# Side chains of a minibinder against the toxin CcdB

The surface this binder covers on CcdB, a toxin from Enterobacteriaceae, takes in the target's last helix and tail, short stretches of strand and several loops. The 85-residue minibinder meets it with two helices and the loop between them. All structures and binding outcomes here are computed predictions, not measurements.

Target sequence: MQFHIYRNGSKNKNYPYLVDVQSNLVDLLTTRVVIPLVHASYVQAKLAERICPIIEIEGESFILMTHEMASVDAAILREEVGSALPWRAEIKGAIDFLFDGF

Starting binder: MSPAERRAQILANIQFAIRILRRNLNGPKNSKESLRFVLGLALMAERRIQELIREYKGHPVFVRALKGKLRQVQEIIRRLRERIS

Predicted complex (target, then binder):
């Protein structure tokens, strides 16, 4: 589901959560385009704030790694842990800036 | 930022976008809807590069570089459309 947050089923501890950013035109898709979330404390390099906004999940800050977007098997998106709908404008803005902001 | 630094940054940002588009074009068995999402992003980049070419038409070396980037994006678009059809 677009703008839903899932636990990463691939067990990558560096990217514990994924945000689904793909439109919900069809309910039964084999793949979804997602953007990974990284805990803000694990990032050592400064990232451009417009491309990689910060969002909060259960009181902790995560960086949306927009430049790491990828298509994944929908089967790994089994455990929904929250919603990024409050951050929809920031997420959409980051995507637009990446491809139209130069 | 100097104008030359600005132009270099534009080219770097375009190359960054191209890398992301290629990764998502060449990913594992993508659904047609996932490919259409990526196609939408590629079309945004194409339109923006075309605007830049018009904006910088007085800078022929930079325009030649932008046209090179445009060709790369257009090839990505072509491949996406082939995979969707």
């Amino acid at each position: 589901m677009q703008f839903h947050i899932y636990r990463n089923g691939s067990k990558n501890k560096n990217y514990p959560y994924l945000v689904d950013v793909q439109s919900n035109l069809v309910d039964l898709l084999t793949t979804r385009v997602v953007i990974p979330l990284v805990h803000a404390s694990y990032v050592q390099a400064k990232l451009a704030e417009r491309i990689c906004p910060i969002i909060e999940i259960e009181g902790e800050s995560f960086i949306l790694m927009t430049h790491e977007m990828a298509s994944v098997d929908a089967a790994i998106l089994r455990e929904e842990v929250g919603s990024a709908l409050p951050w929809r404008a920031e997420i959409k803005g980051a995507i637009d800036f990446l491809f139209d902001g130069f | 930022m100097s104008p030359a630094e600005r132009r270099a940054q534009i080219l770097a940002n375009i190359q960054f976008a191209i890398r992301i588009l290629r990764r998502n074009l060449n990913g594992p068995k993508n659904s047609k809807e996932s490919l259409r999402f990526v196609l939408g992003l590629a079309l945004m980049a194409e339109r923006r590069i075309q605007e830049l070419i018009r904006e910088y038409k007085g800078h022929p070396v930079f325009v030649r570089a932008l046209k090179g980037k445009l060709r790369q994006v257009q090839e990505i678009i072509r491949r996406l459309r082939e995979r969707i059809s």

Each step swaps one or more binder residues in the best design so far and is judged against that design.

## Step 1: Ala17Phe + Arg23Ala + Met44Lys

Q: True or false: this variant would outperform the starting design.

A: False, it is predicted to do far worse. At the start, Ala17 rests on target Phe99, Arg23 hydrogen-bonds to the backbone of target His67, and Met44 lies against target Asp96, Phe99 and Asp100. The variant cannot be placed reliably. Crowding at position 17 is plausible, but no swap is isolated.

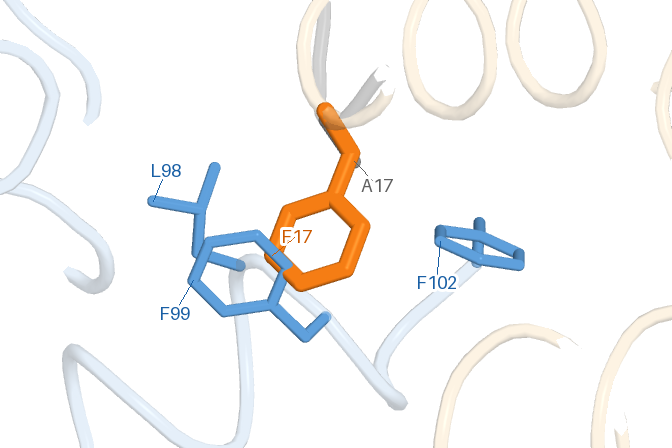
Ala17Phe on the earlier pose, with the old side chain gray, the new one orange, and target Leu98, Phe99 and Phe102 blue. Only one of the repeated predictions is pictured each time, with dashes for its possible hydrogen bonds; the text goes by what most predictions agree on, which may be fewer bonds.

## Step 2: Arg6Phe + Phe16Tyr

Q: Does this pair in helix 1 favour or disfavour binding?

A: It strongly disfavours predicted binding. Arg6 only grazes target Phe102, while Phe16 leans on target His67 and Leu98. Tyrosine's extra hydroxyl may not fit, though without a dependable pose the cause stays open.

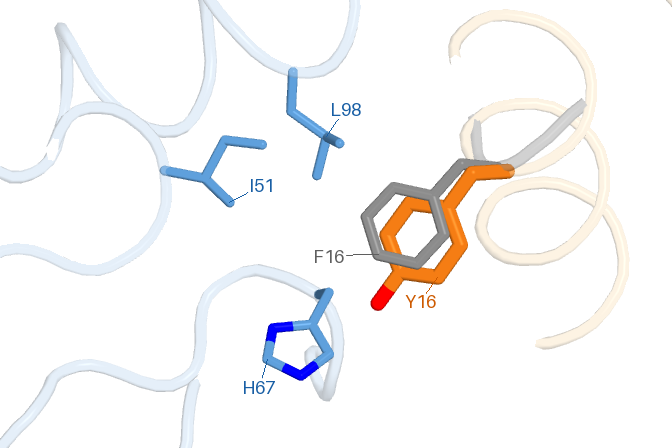
Phe16Tyr on the earlier pose, beside target Ile51, His67 and Leu98.

## Step 3: Ser34Glu + Arg48Tyr

Q: Should we prioritize these helix 2 swaps when choosing binders to make?

A: No, expected binding falls steeply, and no clear pose emerges. Ser34 hydrogen-bonds to target Gln22 and Thr31, and Arg48 to the backbone of target Phe102. Glutamate may be too long for the first site, or tyrosine unsuited to the second.

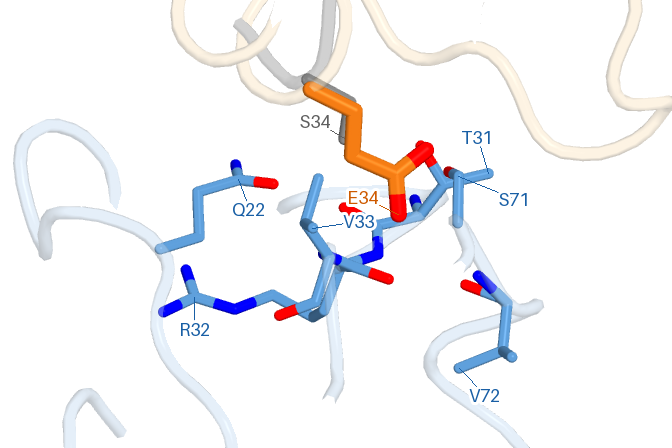
Ser34Glu on the earlier pose, near target Gln22, Thr31 and Ser71.

## Step 4: Ile20Val

Q: True or false: Ile20Val would outperform the best design so far.

A: True, it is predicted to bind better, and it is carried forward. From helix 1, valine touches target His67, Met69, Leu98 and Phe99 just as isoleucine does, while binder Phe16 now reaches target Ile51. Losing one carbon may let the helix settle more comfortably on this largely hydrophobic patch.

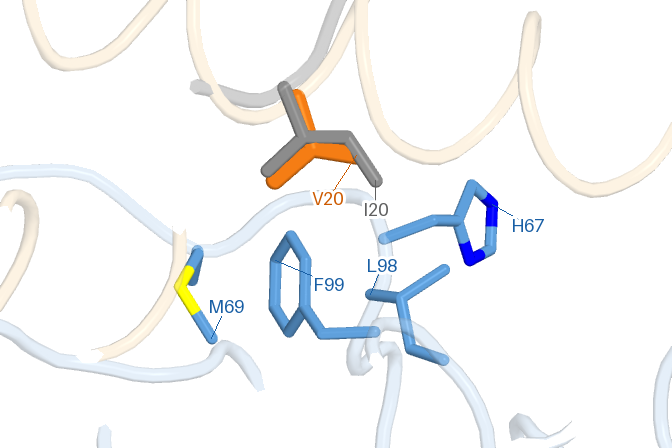
Ile20Val among target His67, Met69, Leu98 and Phe99.

## Step 5: Lys29Asn + Arg48Val

Q: Is binding favoured or disfavoured by these swaps?

A: It is heavily disfavoured in the prediction, with no trustworthy pose. Lys29, in the loop, bonds to target Ser71 through its backbone, which asparagine could also do. Suspicion therefore leans toward Val48, too short to copy arginine's reach to target Asp100 and Phe102.

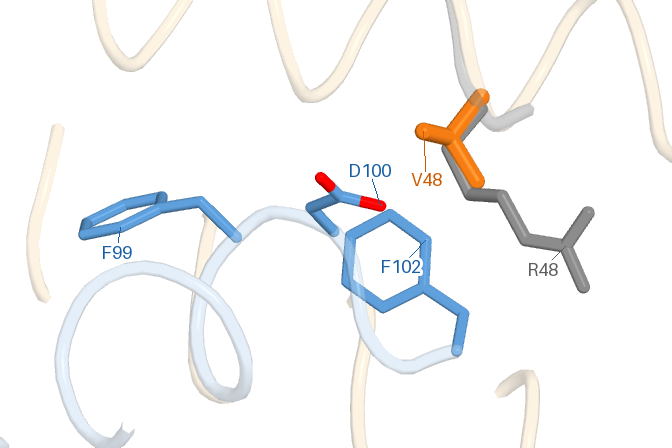
Arg48Val with target Phe99, Asp100 and Phe102.

## Step 6: Val20Phe + Asn24Ile

Q: Does this pair deserve priority?

A: No, modelled binding drops sharply and the placement becomes uncertain. Phenylalanine may overfill Val20's niche beside target Met69 and Phe99. Isoleucine also lacks the amide with which Asn24 can hydrogen-bond to the backbone of target Met69 and Ser71. Either could be responsible.

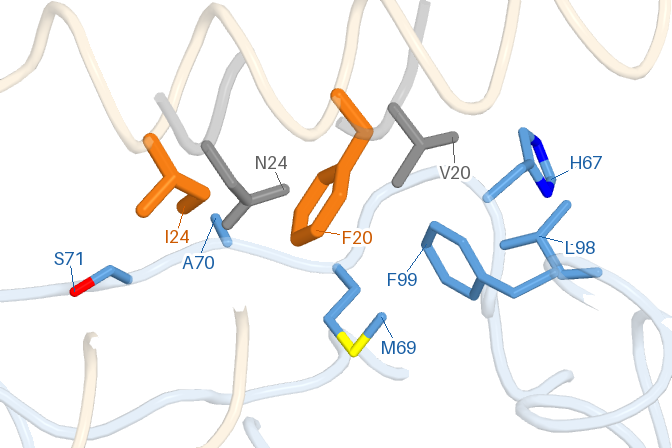
Val20Phe + Asn24Ile near target His67, Met69, Ser71 and Phe99.

## Step 7: Leu21Val + Arg23Asn + Phe37Val

Q: True or false: this trio would beat the best design so far.

A: False, it is expected to fall far behind. Leu21 touches target Phe99, Arg23 forms a salt bridge with target Glu68, and Phe37 covers target Val21 and Val33. Each replacement is shorter and might leave a gap, but there is no reliable pose to check.

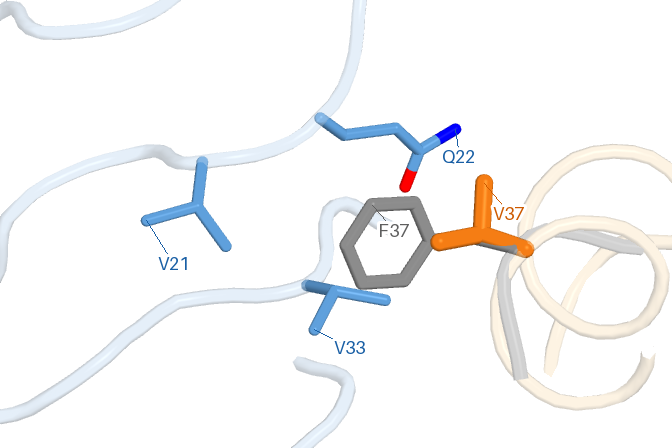
Phe37Val on the earlier pose, facing target Val21, Gln22 and Val33.

## Step 8: Arg23Gln + Leu41Ile

Q: Do these swaps help or hinder binding?

A: They greatly hinder computed binding, leaving no convincing complex. Glutamine lacks the charge that pairs Arg23 with target Glu68. Isoleucine branches closer to the backbone than Leu41 and may sit less well on target Met69 and Phe99. Their effects cannot be separated.

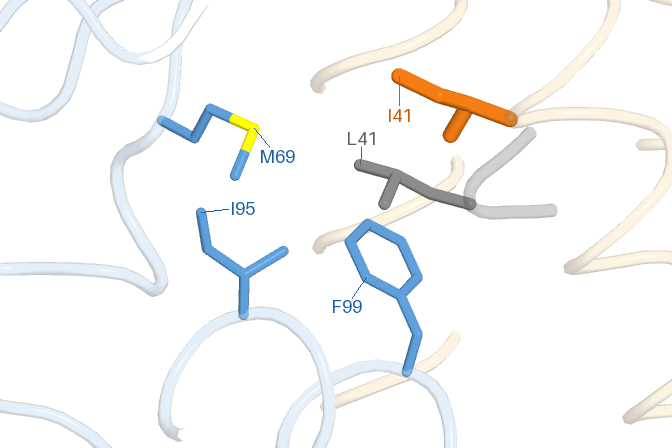
Leu41Ile beside target Met69, Ile95 and Phe99.

## Step 9: Phe16Gln + Met44Arg

Q: Should we prioritize this variant?

A: Yes, predicted binding rises, and both swaps are kept. On helix 2, Met44 lies against target Phe99 and Asp100, whereas Arg44 forms salt bridges with target Asp96 and Asp100. Gln16 retains target His67 and Leu98 but lets go of Ile51. Binder Arg23 also gains a hydrogen bond to the backbone of target Met69. Charge pairing is a likely contributor, although this step cannot divide the credit.

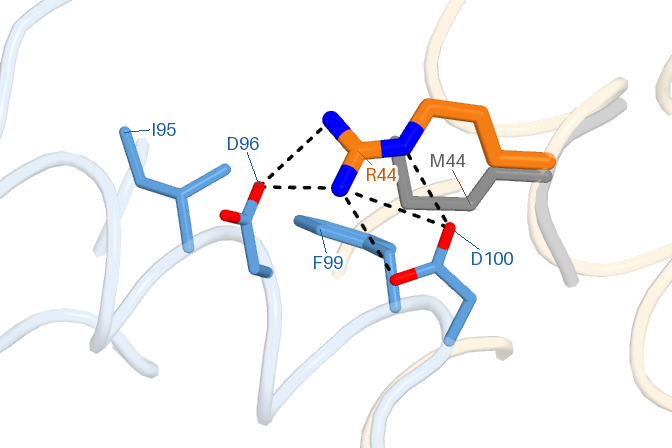
Met44Arg with target Ile95, Asp96, Phe99 and Asp100.

## Step 10: Asn13Thr + Ser31Asp + Ser34Asp

Q: True or false: this variant would bind better than the best design so far.

A: True, according to the prediction, and all three swaps go forward. Thr13 adds target Leu98 to asparagine's contact with Phe102. In the loop, Ser31 bonds only to target Thr31, while Asp31 keeps the backbone link, bonds to target Thr30 and touches Leu29.

Asp34 preserves serine's hydrogen bonds to the side chains of target Gln22 and Thr31, and reaches target Ser71 and the Arg32 backbone. Short hydrogen-bond acceptors seem to suit this polar patch, but the gain belongs to the group.

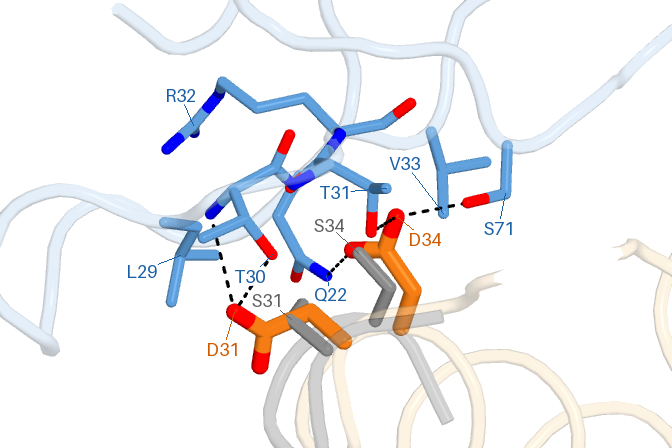
Ser31Asp + Ser34Asp among target Gln22, Thr30, Thr31, Arg32 and Ser71.

## Step 11: Phe37Ser

Q: Does serine at this helix 2 position favour or disfavour binding?

A: It disfavours modelled binding by a wide margin. The ring covers target Val21, Gln22 and Val33, while serine offers just a hydrogen bond to that glutamine. Binder Glu33 also loses target Gln22, and binder Leu41 loses target Met69. A polar contact apparently cannot replace the hydrophobic cover.

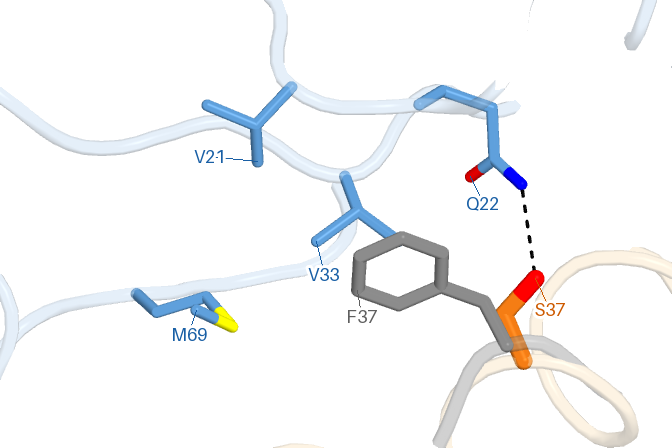
Phe37Ser near target Val21, Gln22, Val33 and Met69.

## Step 12: Phe37Leu

Q: Should leucine here get priority?

A: There is no particular reason, as expected binding is about the same, so Phe37 stays. Leucine gives up target Val21 but still meets Gln22 and Val33. This suggests that the site needs hydrophobic bulk and that a ring is optional.

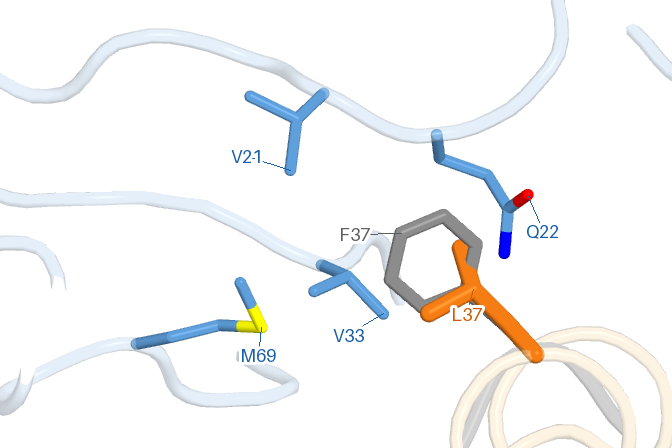
Phe37Leu near target Val21, Gln22, Val33 and Met69.

## Step 13: Thr13Arg + Asp34Thr

Q: True or false: this pair would outperform the best design so far.

A: False, it is computed to do much worse and finds no settled pose. Arginine may be too bulky where Thr13 meets target Leu98 and Phe102. Threonine, branched and neutral, may not sustain Asp34's bonds to target Gln22, Thr31, Arg32 and Ser71.

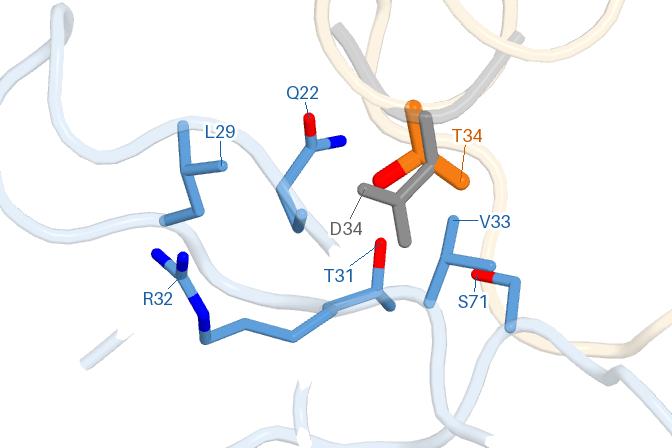
Asp34Thr on the earlier pose, with target Gln22, Thr31, Arg32 and Ser71.

## Step 14: Asn30Ala

Q: Does this loop swap favour or disfavour binding?

A: It does neither to any clear degree in the prediction, and Asn30 remains. Both residues merely brush target Thr31 and Ser71, so there is probably little to lose.

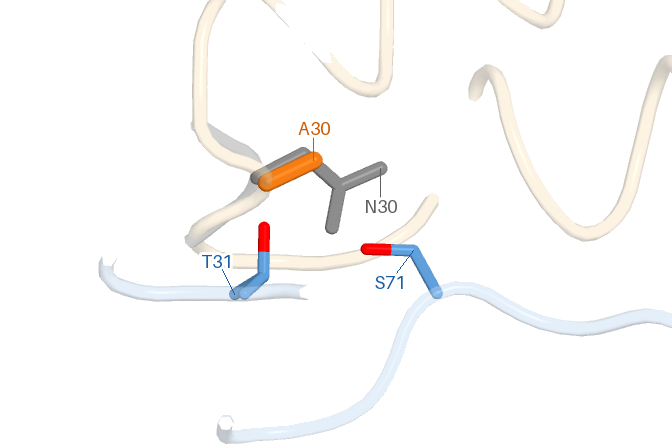
Asn30Ala beside target Thr31 and Ser71.

## Step 15: Arg48Ile

Q: Is Arg48Ile one to prioritize?

A: No, predicted binding plunges, and the binder's position becomes unclear. Arg48 lies along target Asp100 and Phe102 and hydrogen-bonds to the latter's backbone. This lone swap suggests that the target's acidic end prefers a long, positive donor, in keeping with the earlier tyrosine and valine variants.

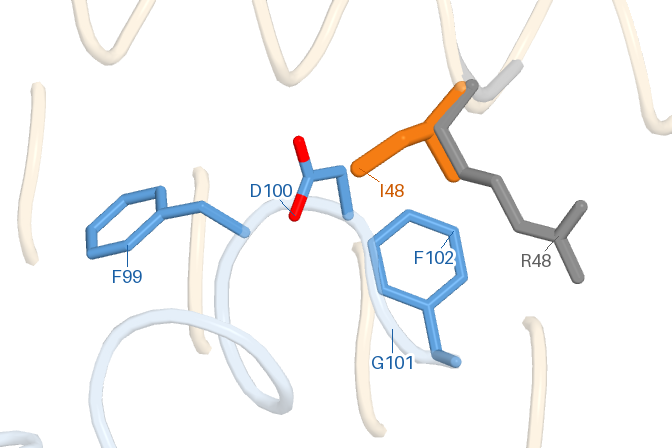
Arg48Ile on the earlier pose, near target Phe99, Asp100, Gly101 and Phe102.

## Step 16: Arg44His

Q: True or false: histidine would outperform arginine here.

A: False, its modelled binding is far weaker. Histidine touches and hydrogen-bonds to target Asp100, but the salt bridges to target Asp96 and Asp100 disappear. Being shorter and mostly neutral, it seems a poor partner for these acids.

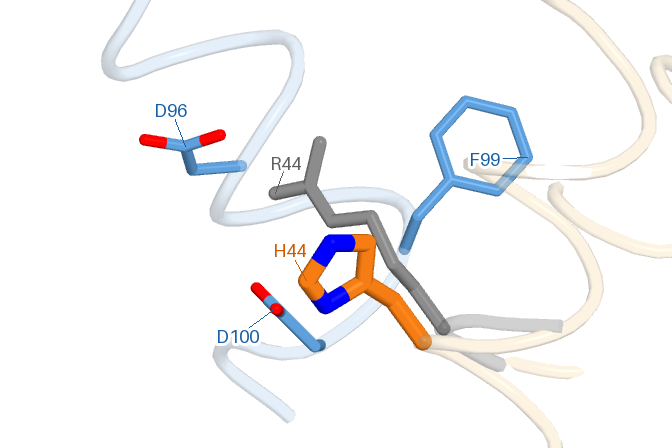
Arg44His with target Asp96, Phe99 and Asp100.

## Step 17: Arg44Asp

Q: Does aspartate at the same position help or hinder?

A: It severely hinders expected binding. Arginine's salt bridges give way to no lasting contact, and binder Ile10 loses its touch on target Phe102. Repulsion from target Asp96 and Asp100 is the likely reason.

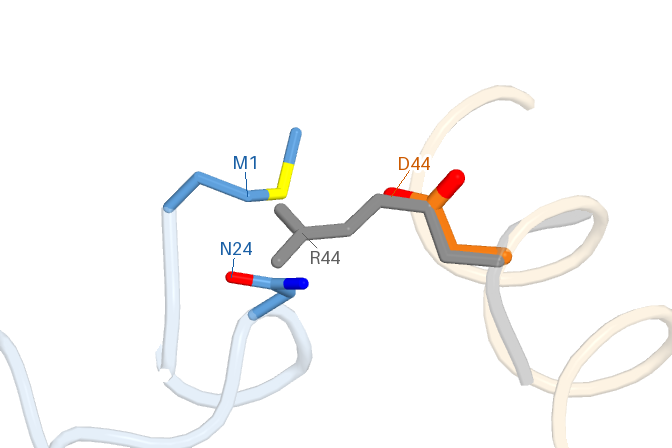
Arg44Asp, with the old binder laid onto the new pose and target Met1 and Asn24 drawn.

## Step 18: Arg44Met

Q: Should we prioritize a return to methionine?

A: No, predicted binding falls, though less than with histidine or aspartate, and Arg44 stays. Methionine rests on target Asp96, Phe99 and Asp100 without salt bridges, and binder Ala45 gains a backbone hydrogen bond with target Phe99. These contacts may partly offset the lost charge. The reversal shows that arginine contributes in its own right.

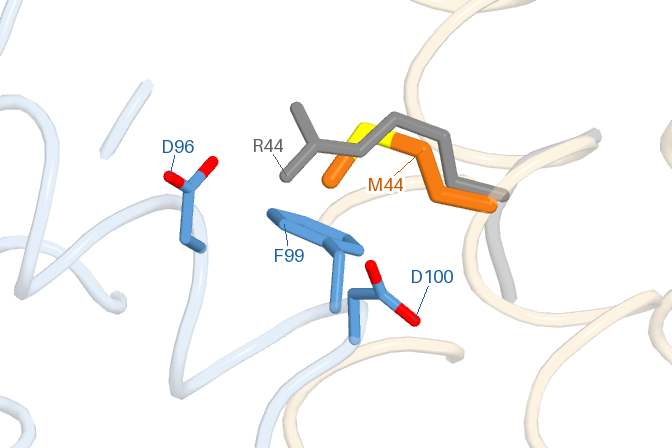
Arg44Met with target Asp96, Phe99 and Asp100.

## What CcdB wants from a binder

The best design overall comes from step 10 and is predicted to bind far better than the start. It carries Asn13Thr + Phe16Gln + Ile20Val + Ser31Asp + Ser34Asp + Met44Arg.

Final binder: MSPAERRAQILATIQQAIRVLRRNLNGPKNDKEDLRFVLGLALRAERRIQELIREYKGHPVFVRALKGKLRQVQEIIRRLRERIS

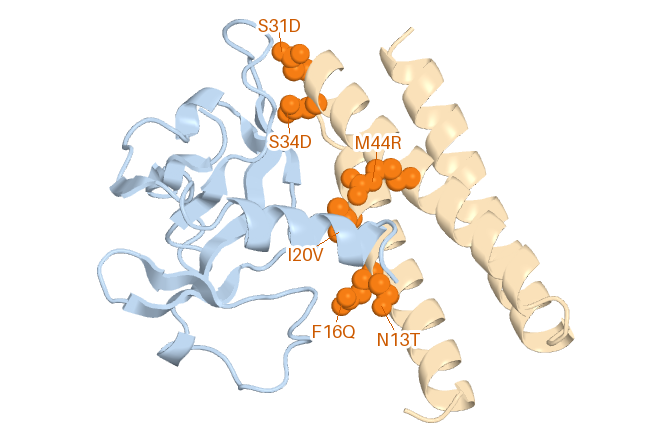
The whole final complex, with the target pale blue, the binder pale orange and the side chains that differ from the start as orange spheres.

The predictions favour a closely fitted hydrophobic centre, with binder Ala17, Val20, Leu21 and Leu41 around target Phe99, and valine preferred over isoleucine at position 20. Binder Ile10, Thr13, Ile14 and Leu52 gather on target Phe102. Position 37 needs a sizeable nonpolar group, phenylalanine or leucine, over target Val33.

Around that centre, they favour arginine at binder position 44 for target Asp96 and Asp100, and at 48 for the target's tail. Binder Asp31 and Asp34 suit the polar patch around target Thr31, while binder Arg23 and Asn24 hold the target's backbone near Met69, though the evidence for these four comes only from combined swaps. Position 30 tolerates alanine.

The predictions argue against serine at 37, isoleucine at 48, and histidine, aspartate or, less severely, methionine at 44. More tentatively, they discourage large rings at 17 and 20 and shorter side chains at 23.